Student: How does a binder fit a site where acidic and basic side chains crowd together beside exposed tyrosines? That is the problem posed by this NUDIX domain-containing protein from Alkalicoccobacillus.

The target sequence is: MSSSFRVRAGAFIIQDDAILLIKYQDESGFHYNLPGGGIHFEESLDEALKRELKEEASVDVIVGGLAFVYEYLPHLNESRYGDCPSLQFIFKCRIMDDQKPELPANPDPYQIGVVWMPLCQLSQIKLYPNLSTHLIIHAKTPKYIPYIKEQDIQ

The starting nanobody is: DVQLVESGGGLVQAGGSLRLSCAASGFTKSSYIMYWGRQAPGKGREWVSGVGPKKSNTAYASSVKGRFTISRDNAKNTLYLQMNNLKPEDTALYYCARAYSPFYSLDDFYWGQGTQVTVSS

Co-folded model of the target and the binder:
């Protein structure tokens, strides 16, 4: 059988110079992810983002333009995120109306929060994938749409 | 190719017990967190319990905590779920899955084919 390949969608949501992140706590301590996840078989990237934001942060979103693409290559990352290579498409999104993000009734395993993280603090947290620099650049230079390879992140 | 094969499901009366097994194969390498999830008819899939490679890193959904016990035998590449004091609402197709820290979205998991558990009143 040939190897599988995964497509993921991620959300880049900025308000008041802070980005929306999902907070986790496991045996290794606290860490953060962008909201999002793998797409379903019959689902577009937009549909996946709307579903994931509802599931992880209890908000409805409007999906905007592509911010950047991240390629995960297991052989370059000691399989830290598993053996399945993936492309993650990260879109700018906005929260509908004045909805407030909050922890859902049925959080994902180890999910303990939904937080607004000031952009100036991104380099000081454990963010996976380690996209802090690219998120900061995109917030300031909206036309920058990089293709980010695994070897490009520190 | 990764394979996760669940077994041990069946029909059981409320208050009873079952032990599920999941045989895993086809992994190349790395540390894995293994999970049980379930899907009741007409409902979305939900996670039930998870265990890391060190066996002491266990997690349980609130609906099953205290009744279910997850374990793994790394030498046999097998995951177990001991289910005690079963209730009709535990009726579901039970899936084995694997995932990797630091990503815990259910849609990032690799899921098996499932084994049916039916709890009669």
């Amino acid at each position: 059988m040939s190897s599988s390949f995964r497509v993921r969608a991620g959300a880049f949501i900025i308000q008041d110079d802070a980005i929306l992140l999902i907070k986790y706590q496991d045996e290794s301590g606290f860490h953060y992810n962008l909201p999002g996840g793998g797409i379903h078989f019959e689902e577009s990237l937009d549909e996946a983002l709307k579903r994931e934001l509802k599931e992880e942060a209890s908000v409805d979103v409007i999906v905007g333009g592509l911010a950047f693409v991240y390629e995960y290559l297991p052989h370059l990352n000691e399989s830290r995120y598993g053996d399945c290579p993936s492309l993650q498409f990260i879109f700018k999104c906005r929260i509908m109306d004045d909805q407030k993000p909050e922890l859902p009734a049925n959080p994902d395993p180890y999910q303990i929060g939904v937080v607004w993280m000031p952009l100036c603090q991104l380099s000081q947290i454990k963010l996976y994938p380690n996209l802090s620099t690219h998120l900061i650049i995109h917030a300031k230079t909206p036309k920058y749409i990089p293709y980010i390879k695994e070897q490009d992140i520190q | 190719d990764v394979q996760l094969v669940e077994s041990g499901g069946g029909l059981v009366q409320a208050g009873g017990s079952l032990r599920l097994s999941c045989a895993a194969s086809g992994f190349t390498k790395s540390s894995y967190i293994m999970y049980w999830g379930r899907q009741a008819p007409g409902k979305g899939r939900e996670w039930v319990s998870g265990v890391g490679p060190k066996k002491s890193n266990t997690a349980y959904a609130s609906s099953v905590k205290g009744r279910f016990t997850i374990s793994r035998d790394n030498a046999k590449n097998t995951l177990y779920l001991q289910m005690n004091n079963l209730k009709p609402e535990d009726t579901a197709l039970y899936y084995c899955a694997r995932a990797y820290s630091p990503f815990y979205s259910l849609d990032d998991f690799y899921w098996g084919q499932g084994t049916q558990v039916t709890v009669s009143s």

Tutor: It must balance charges while finding surfaces to pack against. All structures and outcomes here are computed, not measured, with each effect inferred by comparing predicted interfaces. Mutations are always in the binder, and each variant is compared with the parent sequence, the best so far. Numbering runs sequentially along each chain, without an antibody scheme.

Student: What happens with lysine 29 to phenylalanine, tyrosine 100 to aspartate and tyrosine 104 to proline?

Tutor: Predicted binding is weaker. Lys29 has no steady contact, but in CDR3, Tyr100 rests on target Tyr81 and Gly82, while Tyr104 meets target Tyr24, His31, Tyr110 and Asp26. The variant has no reliable placement, and the blame cannot be divided.

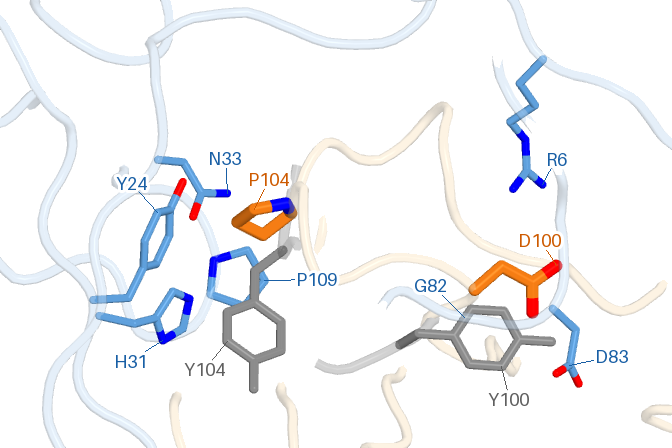
Tyrosine 104 to proline and tyrosine 100 to aspartate, with old side chains gray, new ones orange, and target residues including Tyr24 and Gly82 blue. The close-ups each come from a single predicted structure, whose polar contacts are dashed; the text follows the consensus of the predictions, so the two can differ.

Student: And aspartate 108 to tryptophan?

Tutor: The prediction is about level. This CDR3 position loses its salt bridge to target Arg8 and hydrogen bond to target Gly38, and tryptophan only grazes target Arg6. Neighboring contacts rearrange, perhaps compensating. The parent sequence stays, as with any tie.

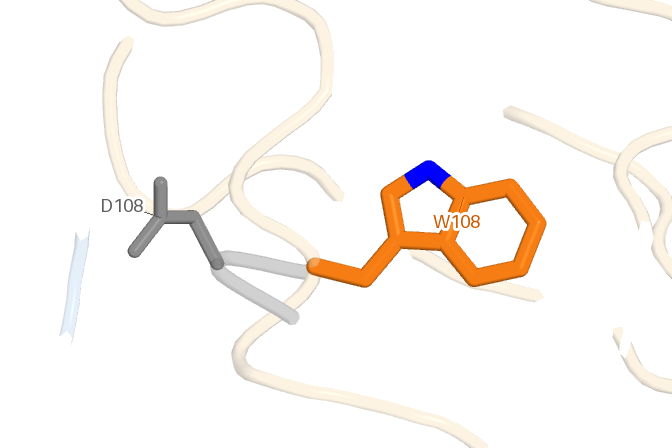
Aspartate 108 to tryptophan, with the old binder overlaid on the new pose.

Student: What about tyrosine 32 to arginine?

Tutor: The modelled interaction gets much weaker. Tyr32 in CDR1 hydrogen-bonds to target Asp83. Arginine might seem a natural partner for that acid, but no dependable pose emerges, suggesting that opposite charge cannot replace the ring's fit.

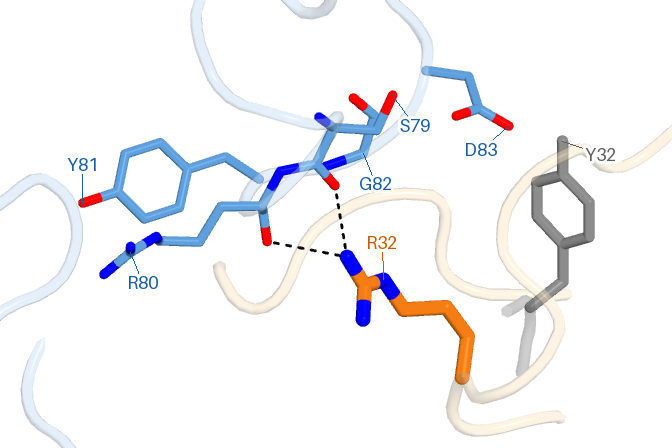
Tyrosine 32 to arginine, near target Arg80 and Asp83.

Student: Arginine 98 to glutamine?

Tutor: Predicted binding hardly changes. Arg98 in CDR3 only brushes target Asp83, so there seems little to lose. Glutamine makes no steady contact, while binder Thr28 settles against that aspartate.

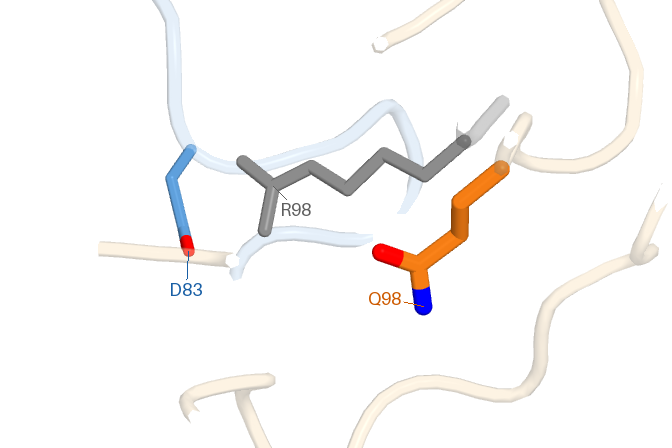
Arginine 98 to glutamine, near target Asp83.

Student: How about tyrosine 32 to asparagine, asparagine 57 to arginine and leucine 106 to histidine?

Tutor: This variant comes out behind in the prediction. The original residues contact target Asp83, Glu27 and Pro109, respectively. Their replacements cannot be placed with confidence, and any could be responsible.

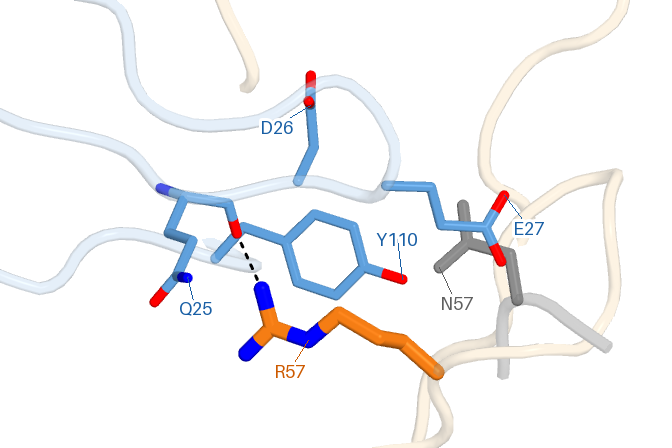
Asparagine 57 to arginine, near target Glu27 and Tyr110.

Student: Serine 101 to aspartate?

Tutor: It is strongly disfavored by the calculation. Ser101 in CDR3 hydrogen-bonds to target Asp26. The new arrangement is uncertain, but putting one carboxylate beside another plausibly causes repulsion.

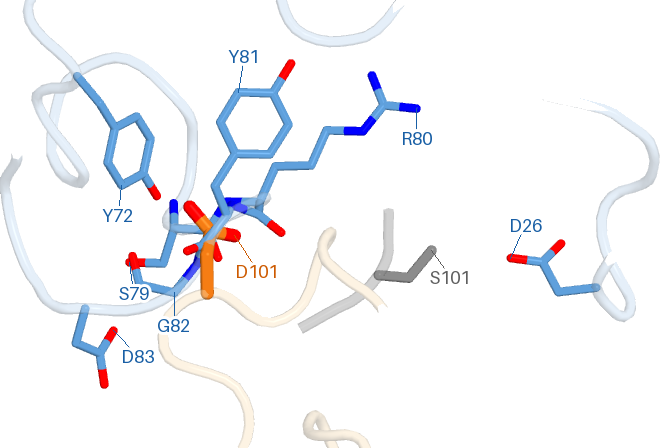
Serine 101 to aspartate, overlaid on the earlier pose near target Asp26 and Tyr81.

Student: What of lysine 54 to histidine, threonine 58 to tyrosine and alanine 59 to tryptophan?

Tutor: This CDR2 variant is predicted to bind more weakly. Lys54 skims target Glu27, Thr58 skims target Tyr110, and Ala59 sits against that same ring. Larger side chains may crowd it, though no trustworthy pose confirms this.

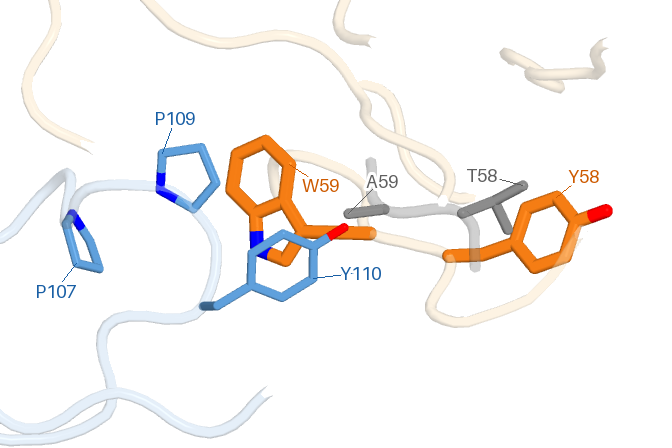
Alanine 59 to tryptophan and threonine 58 to tyrosine, near target Pro109 and Tyr110.

Student: Phenylalanine 109 to aspartate?

Tutor: Predicted binding is far weaker, with no settled pose. Phe109 in CDR3 makes only glancing contact with target Arg6 and Pro109, which does not explain the loss. Its ring may support the binder's own loop.

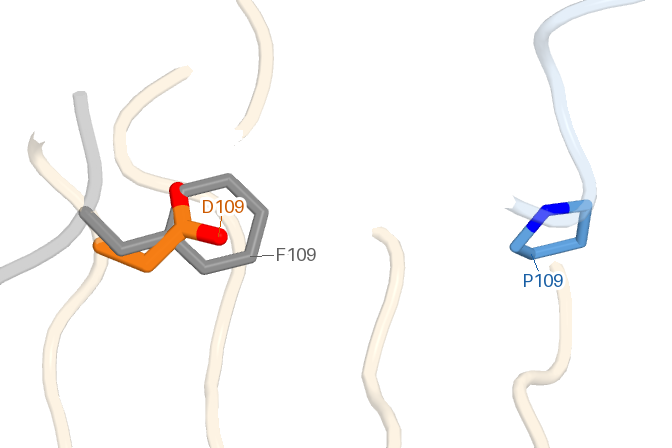
Phenylalanine 109 to aspartate, near target Pro109.

Student: And threonine 28 to lysine, lysine 29 to tyrosine and aspartate 107 to glutamine?

Tutor: The calculation has no clear preference. Neither CDR1 position engages the target, before or after. In CDR3, Gln107 keeps contact with target Gly38 and His40. Losing the salt bridge to target Arg51 may offset relief from repulsion by target Glu52 and Glu55.

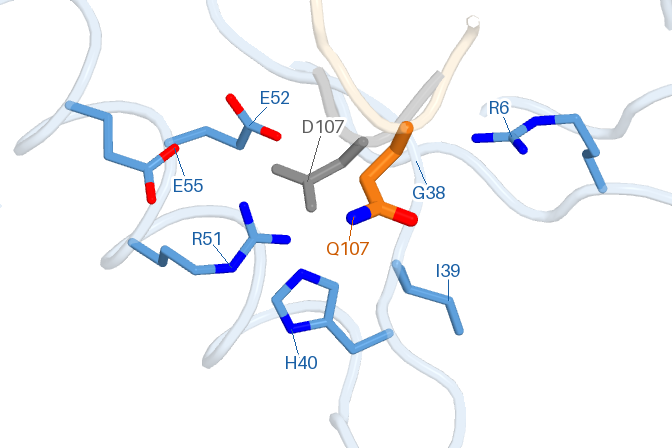
Aspartate 107 to glutamine, near target His40, Arg51 and Glu52.

Student: Threonine 28 to arginine?

Tutor: The modelled interaction stays about the same. Neither side chain makes lasting contact with the target, so the added charge apparently finds no partner.

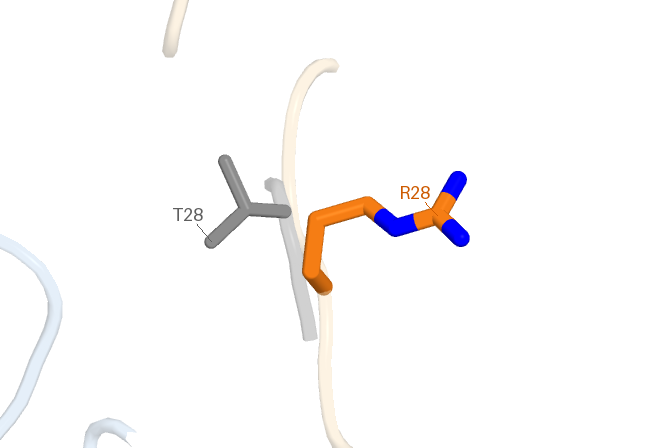
Threonine 28 to arginine, with the old binder overlaid on the new pose.

Student: What about lysine 54 to asparagine, tyrosine 104 to arginine and phenylalanine 109 to isoleucine?

Tutor: The combination is disfavored by the calculation. Lys54 and Phe109 touch the target lightly, whereas Tyr104 supplies aromatic packing and a hydrogen bond. Losing those could matter, but the pose is unresolved and no mutation is isolated.

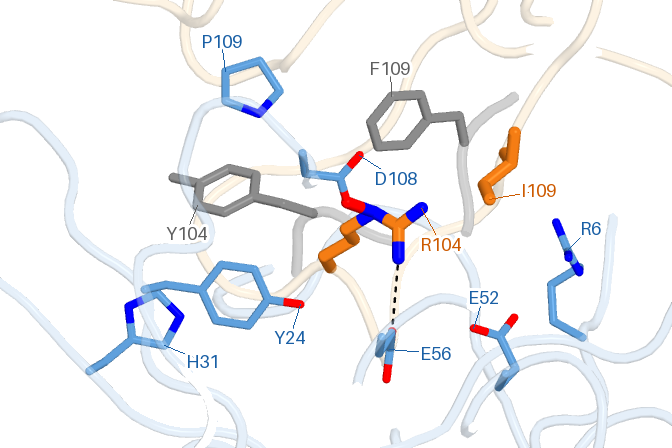
Tyrosine 104 to arginine and phenylalanine 109 to isoleucine, near target Tyr24, His31 and Pro109.

Student: Lysine 55 to glycine, asparagine 57 to phenylalanine and serine 101 to glycine?

Tutor: The modelled interaction gets stronger, and this becomes the parent sequence. Where Asn57 meets only target Glu27, Phe57 spreads across target Gln25, Asp26, Glu27 and Tyr110, with a backbone hydrogen bond to the last. Its CDR2 neighbors Val51 and Ser56 gain hydrogen bonds too. Position 55 still lacks steady contact, and Gly101 gives up the bond to target Asp26. The ring's broader packing may help, but the credit belongs to the set.

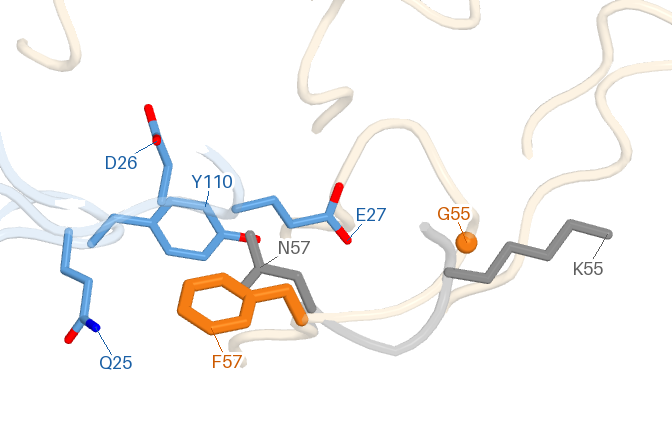
Asparagine 57 to phenylalanine and lysine 55 to glycine, with the old binder overlaid on the new pose near target Glu27 and Tyr110.

Student: What does tyrosine 100 to aspartate do alone?

Tutor: Predicted binding is essentially unchanged. Tyr100 now lies against target Arg6 and Cys84, while aspartate forms salt bridges with target Arg6 and Arg8. The cost of stripping water from these charges may cancel the gain. Tyrosine stays.

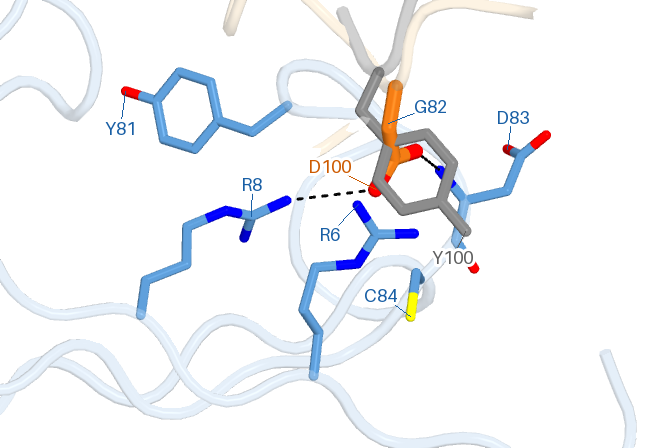
Tyrosine 100 to aspartate, near target Arg6, Arg8 and Cys84.

Student: Phenylalanine 103 to serine?

Tutor: It is predicted to bind more tightly and is carried forward. This CDR3 position trades packing against target Asn33, Tyr81, Tyr128 and Pro129 for a hydrogen bond to target Arg8. Binder Tyr104 also gains a backbone hydrogen bond to target Tyr24, so a small polar residue may let the loop seat better.

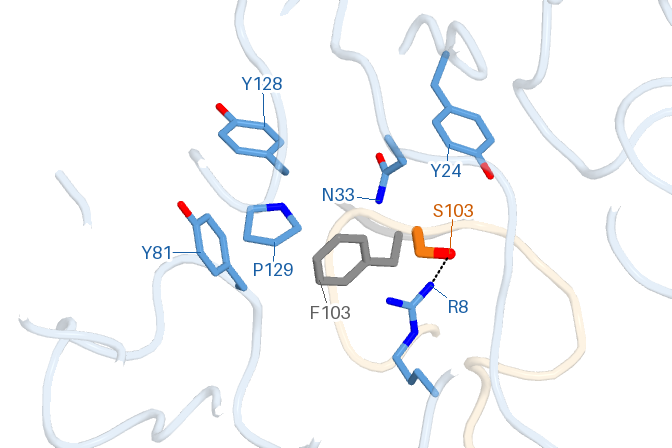
Phenylalanine 103 to serine, near target Arg8, Tyr81 and Tyr128.

Student: And tyrosine 104 to proline alone?

Tutor: It comes out far behind in the prediction. Proline touches target Tyr24 and Pro109 but loses the hydrogen bonds to target Tyr24 and Asp26 and the packing on target His31 and Tyr110. Binder Ser103 and Ser105 lose hydrogen bonds too. Proline lacks both the aromatic ring and a backbone NH, and probably distorts the loop.

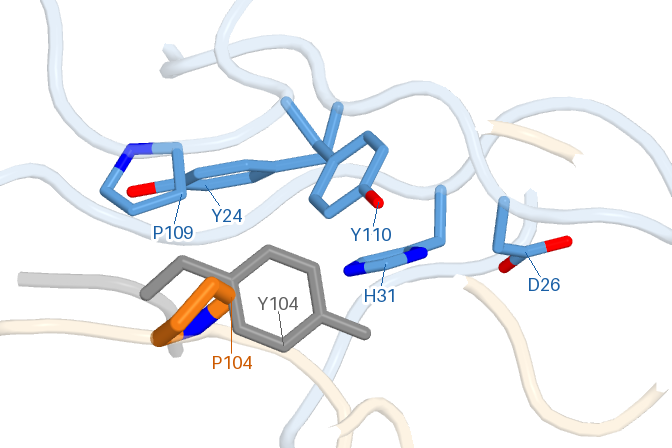
Tyrosine 104 to proline, near target Tyr24, Asp26 and His31.

Student: Proline 53 to tyrosine?

Tutor: The prediction is roughly even. A faint CDR2 contact with target Glu27 becomes packing plus a backbone hydrogen bond. The contacts do not explain why this brings no benefit, and proline stays.

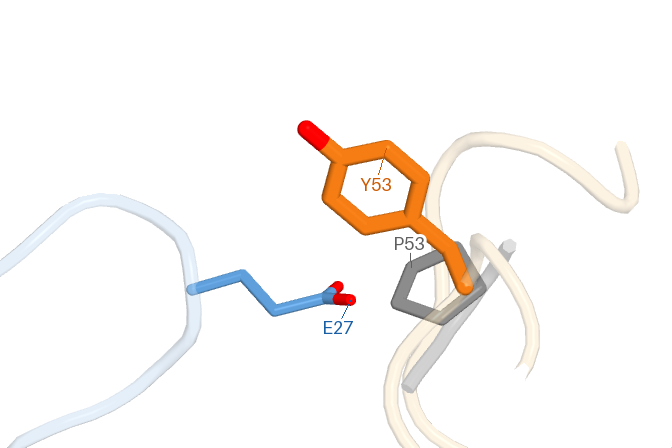
Proline 53 to tyrosine, near target Glu27.

Student: Threonine 58 to methionine?

Tutor: Modelled binding holds steady, so threonine stays. Either residue merely grazes target Tyr110, and a new backbone hydrogen bond from binder Lys54 to target Glu27 makes no evident difference.

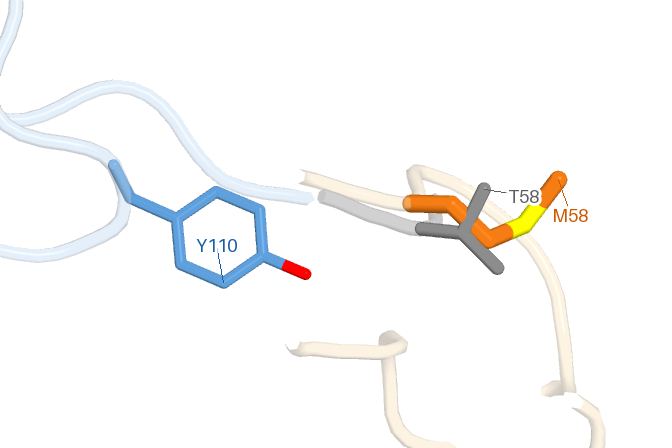
Threonine 58 to methionine, near target Tyr110.

Student: Aspartate 107 to serine?

Tutor: It is favored by the calculation and joins the parent sequence. Aspartate pairs with target Arg51 and His40 but lies near target Glu52 and Glu55. Serine gives up those pairings and hydrogen-bonds to target Glu52 and the backbone of target Gly38, while binder Leu106 loses its packing on target Pro109. Since the glutamine-containing variant only ties with its parent, a short hydroxyl side chain may matter beyond removing the charge.

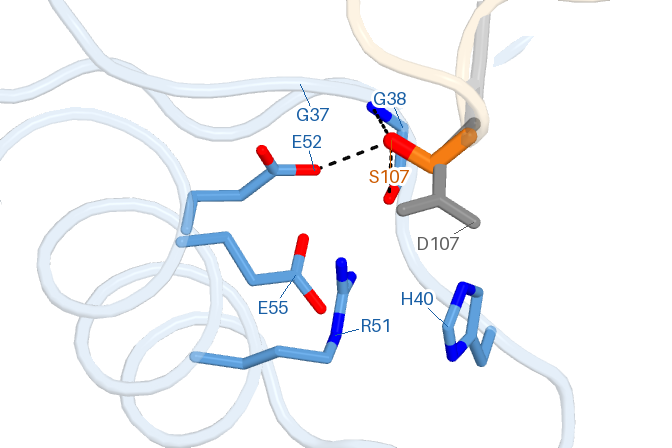
Aspartate 107 to serine, near target Gly38, Arg51 and Glu52.

Student: Which design is best overall?

Tutor: The one carrying Gly55, Phe57, Gly101, Ser103 and Ser107. Its predicted binding is far stronger than the starting design's, and its interface is modelled with confidence.

Its sequence is: DVQLVESGGGLVQAGGSLRLSCAASGFTKSSYIMYWGRQAPGKGREWVSGVGPKGSFTAYASSVKGRFTISRDNAKNTLYLQMNNLKPEDTALYYCARAYGPSYSLSDFYWGQGTQVTVSS

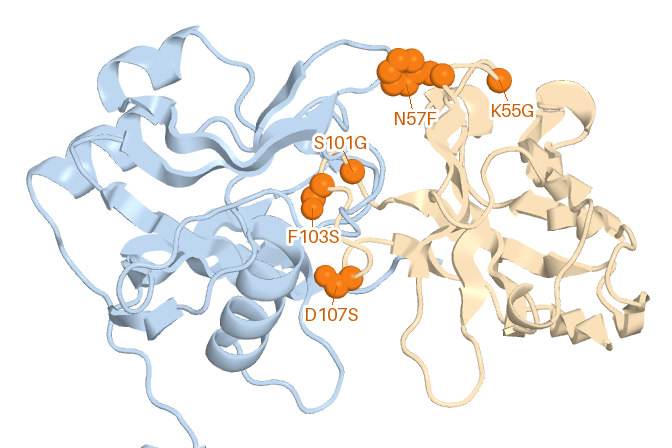
The final complex, with the target pale blue, the binder pale orange and side chains that differ from the start as orange spheres.

Student: So what does this target want from a binder?

Tutor: The predictions favor aromatic packing around target Pro109 and Tyr110, supplied by binder Tyr35, Trp47, Phe57 and Tyr104, although only Tyr104 among these is changed alone. They also favor keeping binder Tyr32 beside target Asp83, and binder Phe109. Near the charged patch, they prefer small hydroxyl side chains at binder positions 103 and 107, facing target Arg8 and Glu52.

In the binder, they disfavor aspartate at 101 or 109, arginine at 32, proline at 104 and, less certainly, added bulk at 59. Extra salt bridges or hydrogen bonds do not guarantee stronger predicted binding.